Mutations in a minibinder against a phosphoribosyltransferase

The target is a phosphoribosyltransferase from Spirochaetota, possibly a single domain of it.

Target sequence: MKMLEDIKARIREIAFPEIDLIVGIARGGIIPAAMLAGFLKKDLDFIWFQYRNDLHQVVFDSPLCVKLPEKPLSGKKILLVEDRVKTGSTLLKAKEELEKKGGKIISLAVNGKADISLFDENCFPFPWIMNERI

Starting binder: NKKEAKELLKELQKLGDKAETKDPDDIDEIQDEFIEVVKEALSEFMEEEEFDEEEKEQFAKLIKLIIKITKLFKKRLEKAKQ

Computed backbone of the complex, before any changes:
Amino acid sequence: MKMLEDIKARIREIAFPEIDLIVGIARGGIIPAAMLAGFLKKDLDFIWFQYRNDLHQVVFDSPLCVKLPEKPLSGKKILLVEDRVKTGSTLLKAKEELEKKGGKIISLAVNGKADISLFDENCFPFPWIMNERI
Amino acid sequence: NKKEAKELLKELQKLGDKAETKDPDDIDEIQDEFIEVVKEALSEFMEEEEFDEEEKEQFAKLIKLIIKITKLFKKRLEKAKQ
């Protein structure tokens, strides 16, 4: 089990590249993105997908992007934050959407494989999430 | 529930006010408190894959507040460098 201080300690160990904006993948990425924004003293925004269509049917292959950063991202170095990366499909989709707006993406996972991984281990509960359901 | 989510949004607004007025030396403690309140507010939204229109509006407000308060923290810390 990781405590909040274990996550903070890992963040302090990372030599972060230059970042202009932090973008969290809602919903799970909100807390780690906010923590990183405070630590790095950077602006914060979010990207959010919904996996159901207007008829309330689950759509796994074509999620709806319901929130994107509104400002142009041209040339900005973006730290794209996800809490847990398993297949990487959500991370890839978010990266593609932000690249369409001109962003240069550096990915971070709290747990799982990304450009920057705080941890890359078996699944563990996050200290800010009591019950994880996917 | 919806009542608790609205009260937590008001609590976040109060933290924003603190971030504007408190001494920069206290910002780390305010950031820790901010994360705890965001955690509590998010718990109201993490149980469902889909929101009704009111829930979408409340979640959008939560997101906007998180963005705004993060900017206030950044501004306060930049001023402290003077």

All structures and binding effects described here are computed; none has been measured.

The mutant V38S/I63L gives a predicted gain in affinity over the starting binder. In the binder's second helix, the smaller S38 only grazes target I31, which valine rested against. In the third helix, L63 meets the same target residues as isoleucine: I30, F46 and K67. Leucine may fit this largely nonpolar patch better, but neither mutation is tested alone. This mutant becomes the parent, the design on which further mutations are made.

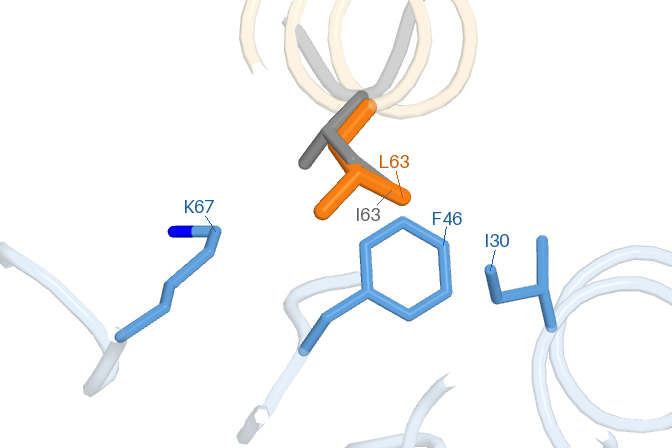
Binder I63L beside target I30, F46 and K67, with the old side chain gray, the new one orange and target residues blue. Here and below, any dashes link polar atoms that lie close in one sampled model; a bond that most other predictions lack is treated as absent in the text.

Relative to the parent, L63P/I67T/L77I greatly weakens the predicted association, leaving no reliable pose. All three positions lie in the third helix, where I67 covers target L44, D45 and F46, and L77 meets target K41. Proline probably distorts the helix, and threonine offers less nonpolar surface.

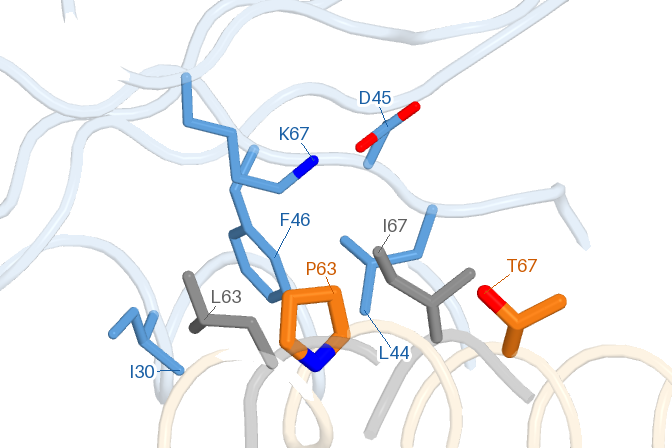
Binder L63P and I67T, laid onto the parent's pose, near target I30, L44, D45 and F46.

E48L/K74L/K81F is predicted to make the design bind far worse, with no dependable placement. In the parent, loop residue E48 makes a backbone hydrogen bond with target R27, K74 pairs with target D43, and K81 has no steady partner. Removing the K74 salt bridge is one plausible cause.

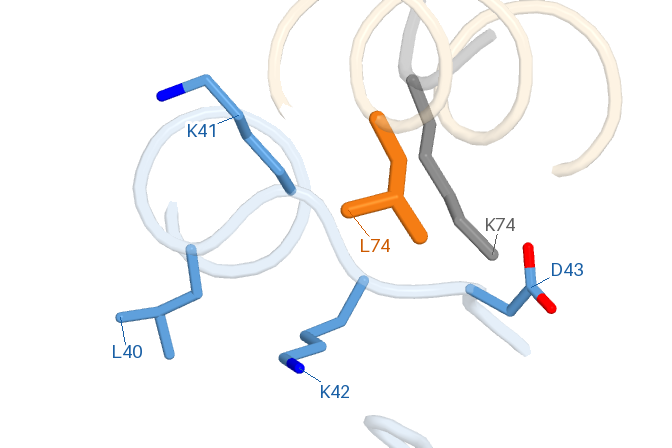
Binder K74L, laid onto the parent's pose, near target K41, K42 and D43.

The mutant E50M/K71H shows a large loss of predicted affinity, and its pose is uncertain. It gives up the salt bridge from loop residue E50 to target R52, and replaces a binder lysine lying near the target's own K71. Easing that repulsion might have helped, so the old contacts explain the loss only in part.

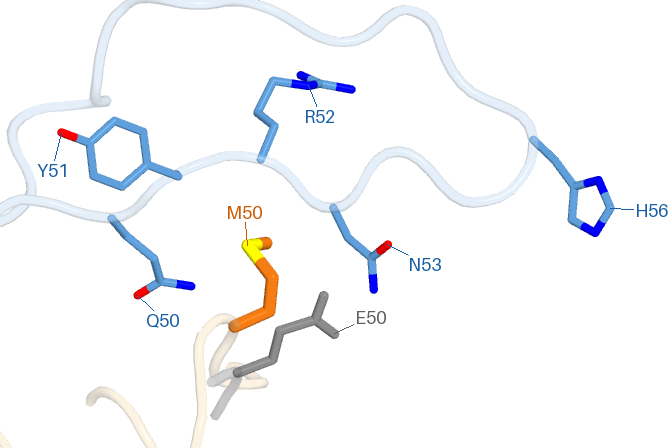
Binder E50M near target R52 and H56.

Compared with the parent, K39N/E50I leaves the modelled association about the same and is not kept. In the second helix, N39 retains lysine's contact with target W128, bonds to its backbone and reaches target I31, while I50 loses the bridge to target R52. Either the effects cancel or both are small; the bridge appears dispensable here.

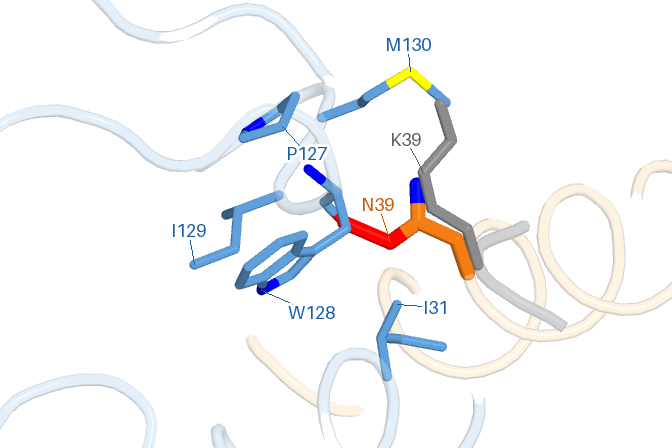
Binder K39N near target I31 and W128.

With D32Y/F45E/I66K, the design is expected to bind far worse, and no clear pose emerges. In the parent, D32 pairs with target K8, F45 makes a backbone hydrogen bond with target R27, and I66 lies against target F46. Losing a salt bridge and putting charges at two hydrophobic positions could each contribute.

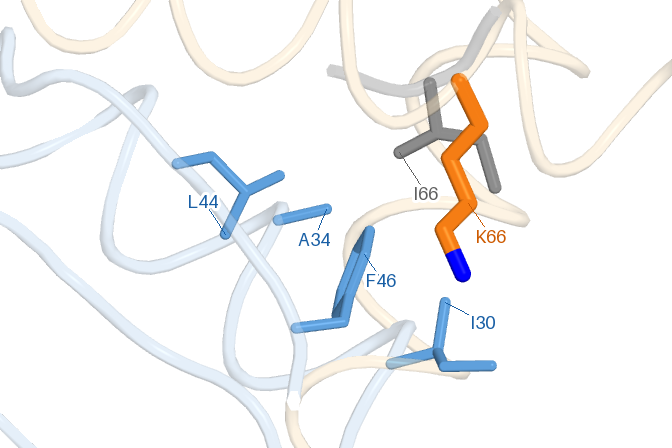
Binder I66K, laid onto the parent's pose, near target I30, L44 and F46.

The mutant F51V/L77I brings a large drop in computed affinity and cannot be placed reliably. The parent's loop residue F51 lies against target R27 and W48, and valine may be too short to replace its ring. The changed branching at position 77, beside target K41, may also matter.

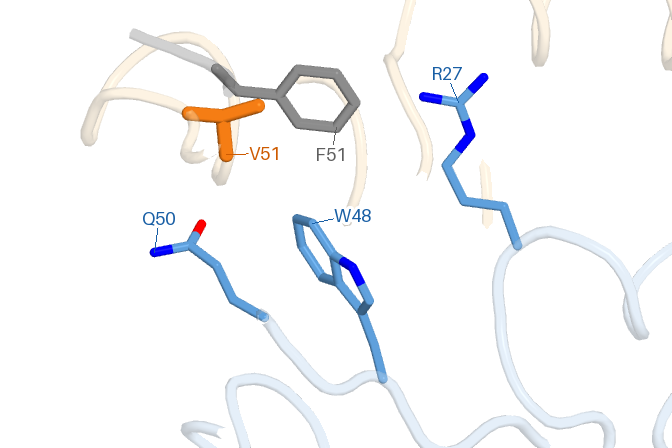
Binder F51V near target R27 and W48.

Against the parent, F34V/E49Y/K56A sharply weakens the predicted association, and the pose is unresolved. Alanine cannot reproduce the hydrogen bond to target Q50 or the salt bridge to target D54 made by binder K56, in the third helix. Binder E49 only brushes target R27 and R52, while F34 has no steady target contact and may instead support the binder's fold.

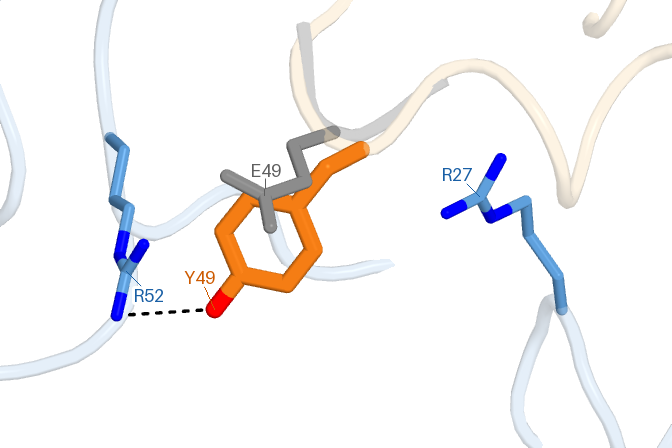
Binder E49Y near target R27 and R52.

F45Y/M46L is predicted to make binding far worse. Both residues, late in the second helix, keep their contacts with target R27. Elsewhere, however, binder I35, K74 and L77 lose their packing against target A34, D43 and K41, respectively. These conservative changes may shift how both helices sit.

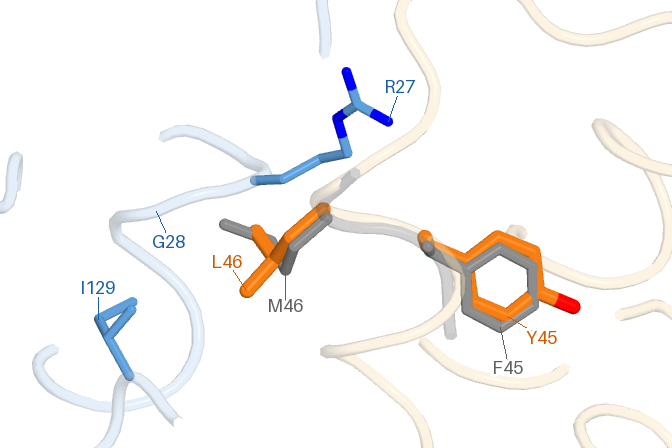
Binder F45Y and M46L near target R27, G28 and I129.

The mutant L63E/T70S suffers a large loss of predicted affinity, with no trustworthy pose. Glutamate puts a charge where leucine covers target I30 and F46, a cost that nearby target K67 probably cannot repay. Serine also removes a methyl group from the position resting on target L44.

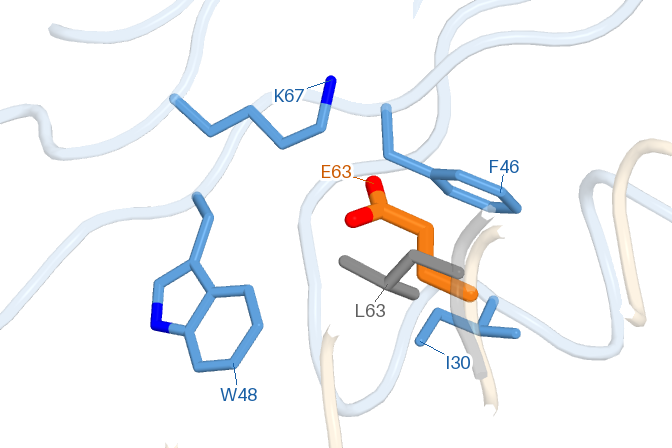
Binder L63E near target I30, F46, W48 and K67.

Relative to the parent, D28E/K39M strengthens the modelled association. Where binder K39 meets only target W128, methionine reaches target L4, I31, P127 and W128, a hydrophobic cluster suited to a flexible, uncharged side chain. Position 28, also in the second helix, has no steady target contact before or after, so K39M is the likelier contributor, though it is not isolated. Binder L63 loses contact with target K67. This mutant becomes the parent.

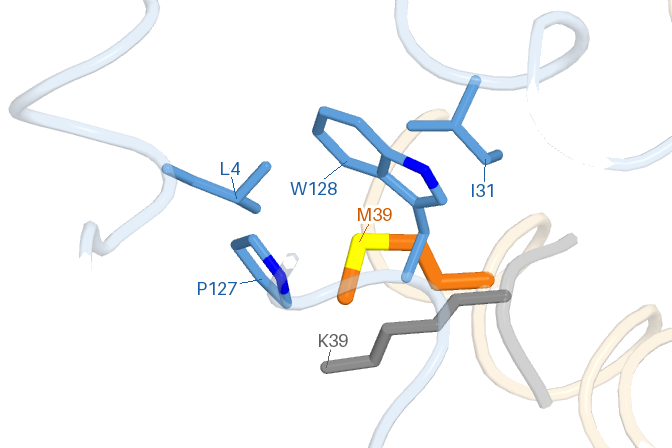
Binder K39M near target L4, I31, P127 and W128.

D32E/K56M is expected to make the design bind far worse. Glutamate keeps the charge at position 32 but loses the salt bridge to target K8, suggesting that length matters there. Binder M56 settles against target W48 and Q50, which lysine only skims in this parent. Meanwhile, binder I35 and M39 lose target A34 and L4, respectively, and binder K71 loses a salt bridge it now makes to target D43.

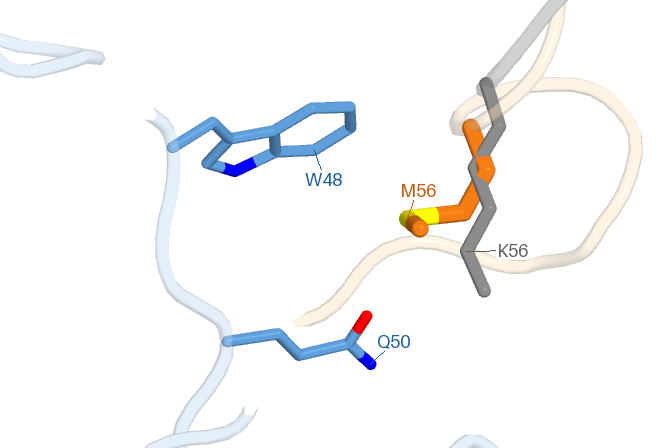
Binder K56M near target W48 and Q50.

The mutant L42T/S43N/K79F roughly matches the parent in predicted affinity and is not kept. In the second helix, T42 holds target I30 but gives up I31, while N43 adds hydrogen bonds to the backbone of target W128 and M130 where serine has no steady partner. These changes may offset each other. Position 79 stays off the interface.

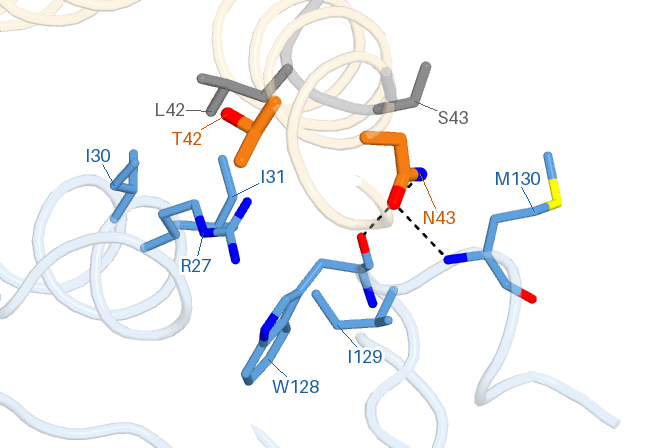
Binder L42T and S43N near target I30, I31, W128 and M130.

Compared with the parent, I30L/K56M weakens the computed association. Binder position 30, in the second helix, has no steady target contact either way, and M56 rests on target W48. The bridge from binder K71 to target D43 again disappears, which may contribute, though the contacts do not show which mutation is responsible.

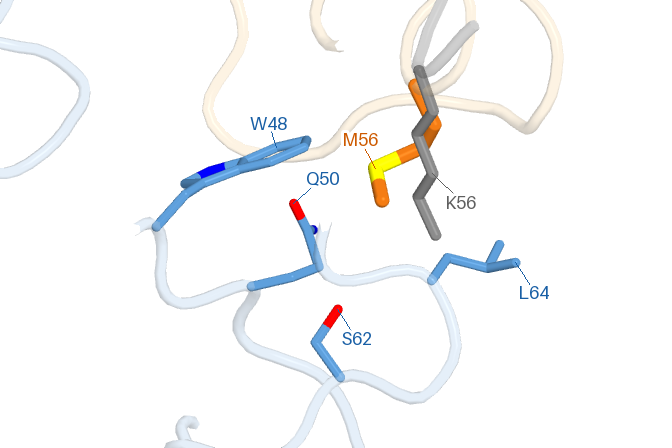
Binder K56M near target W48, Q50, S62 and L64.

S43N/K56M/I67V is predicted to make binding far worse. Binder N43 bonds to the backbone of target M130 and M56 meets target W48 and Q50, while the shorter V67 keeps target F46 but trades D45 for L44. Binder M39, K71 and L77 lose target L4, D43 and K41, respectively. The local gains may come at the expense of the wider fit.

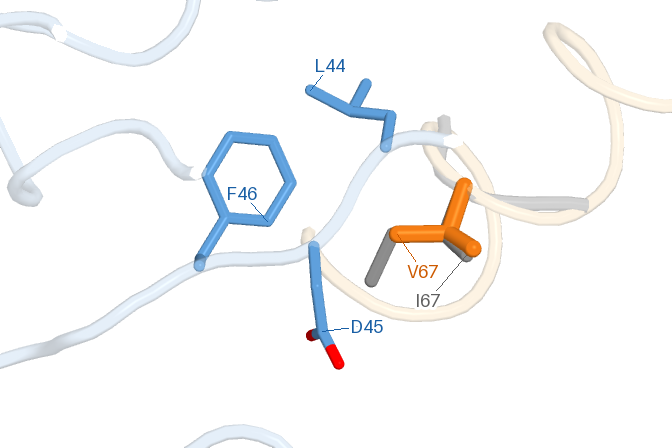
Binder I67V near target L44, D45 and F46.

The mutant E48Q/I67Y shows a large loss of modelled affinity, and its placement is uncertain. Glutamine should still be able to make the backbone hydrogen bond from position 48 to target R27. Suspicion therefore falls on tyrosine, which may be too bulky for the space isoleucine fills against target D45 and F46.

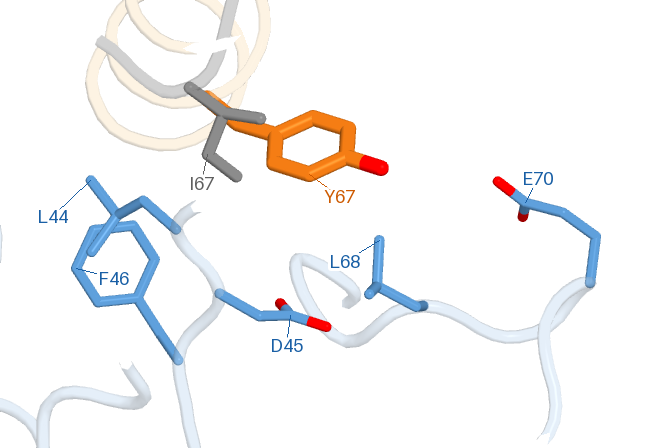
Binder I67Y near target L44, D45 and F46.

Against the parent, E48K/K56M/K81D strengthens the predicted association. Binder K48 keeps the backbone hydrogen bond to target R27, M56 has no steady target contact, and I35 gains target L4. Near the end of the third helix, D81 has no steady partner, but it replaces a positive charge close to target K41 and plausibly relieves repulsion. No mutation is isolated, and K56M also appears in three mutants predicted to bind worse. All three mutations are kept.

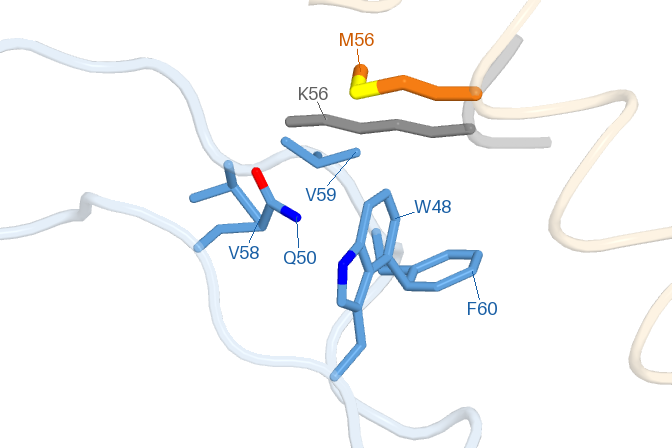
Binder K56M near target W48, Q50 and F60.

This last mutant is the best design overall. It carries D28E, V38S, K39M, E48K, K56M, I63L and K81D, has a confidently modelled interface, and is predicted to bind far better than the starting binder.

Final binder: NKKEAKELLKELQKLGDKAETKDPDDIEEIQDEFIEVSMEALSEFMEKEEFDEEEMEQFAKLLKLIIKITKLFKKRLEKADQ

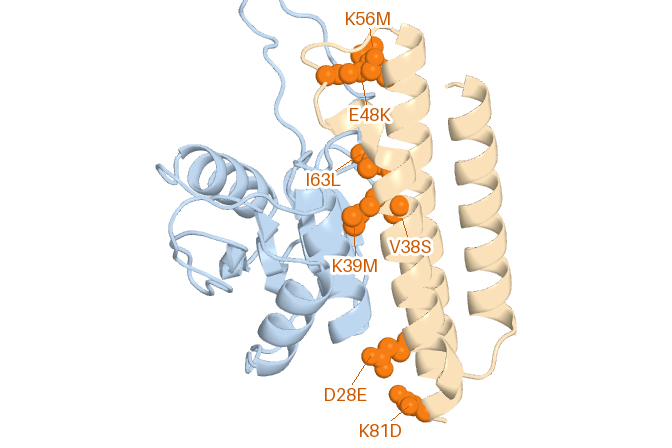
The final complex, with the target pale blue, the binder pale orange and side chains that differ from the start as orange spheres.

The predictions favor a binder that lays nonpolar side chains from two helices across this target. From the second helix, I35, M39 and L42 cover target L4, I30, I31, A34, M35, P127 and W128. From the third, F59, L63, I66 and I67 cover target I30, L44, F46 and W48, helped by T70 and the aromatic loop residue F51. Around them, the favored design keeps a short acidic residue at 32 for target K8, lysines at 71 and 74 for target D43, and backbone hydrogen bonds from 45 and 48 to target R27. Near target K41, it has leucine at 77 and no positive charge at 81.

Because the mutations come in groups, the cautions are inferences. The predictions argue against proline or charge in the third helix's nonpolar face, smaller or much larger residues at 67, a small residue at 51, and loss of the salt bridges at 32 and 74. Even conservative changes at 32, 45 and 46 accompany large predicted losses, and a new contact seems to be worth little if established ones are lost elsewhere.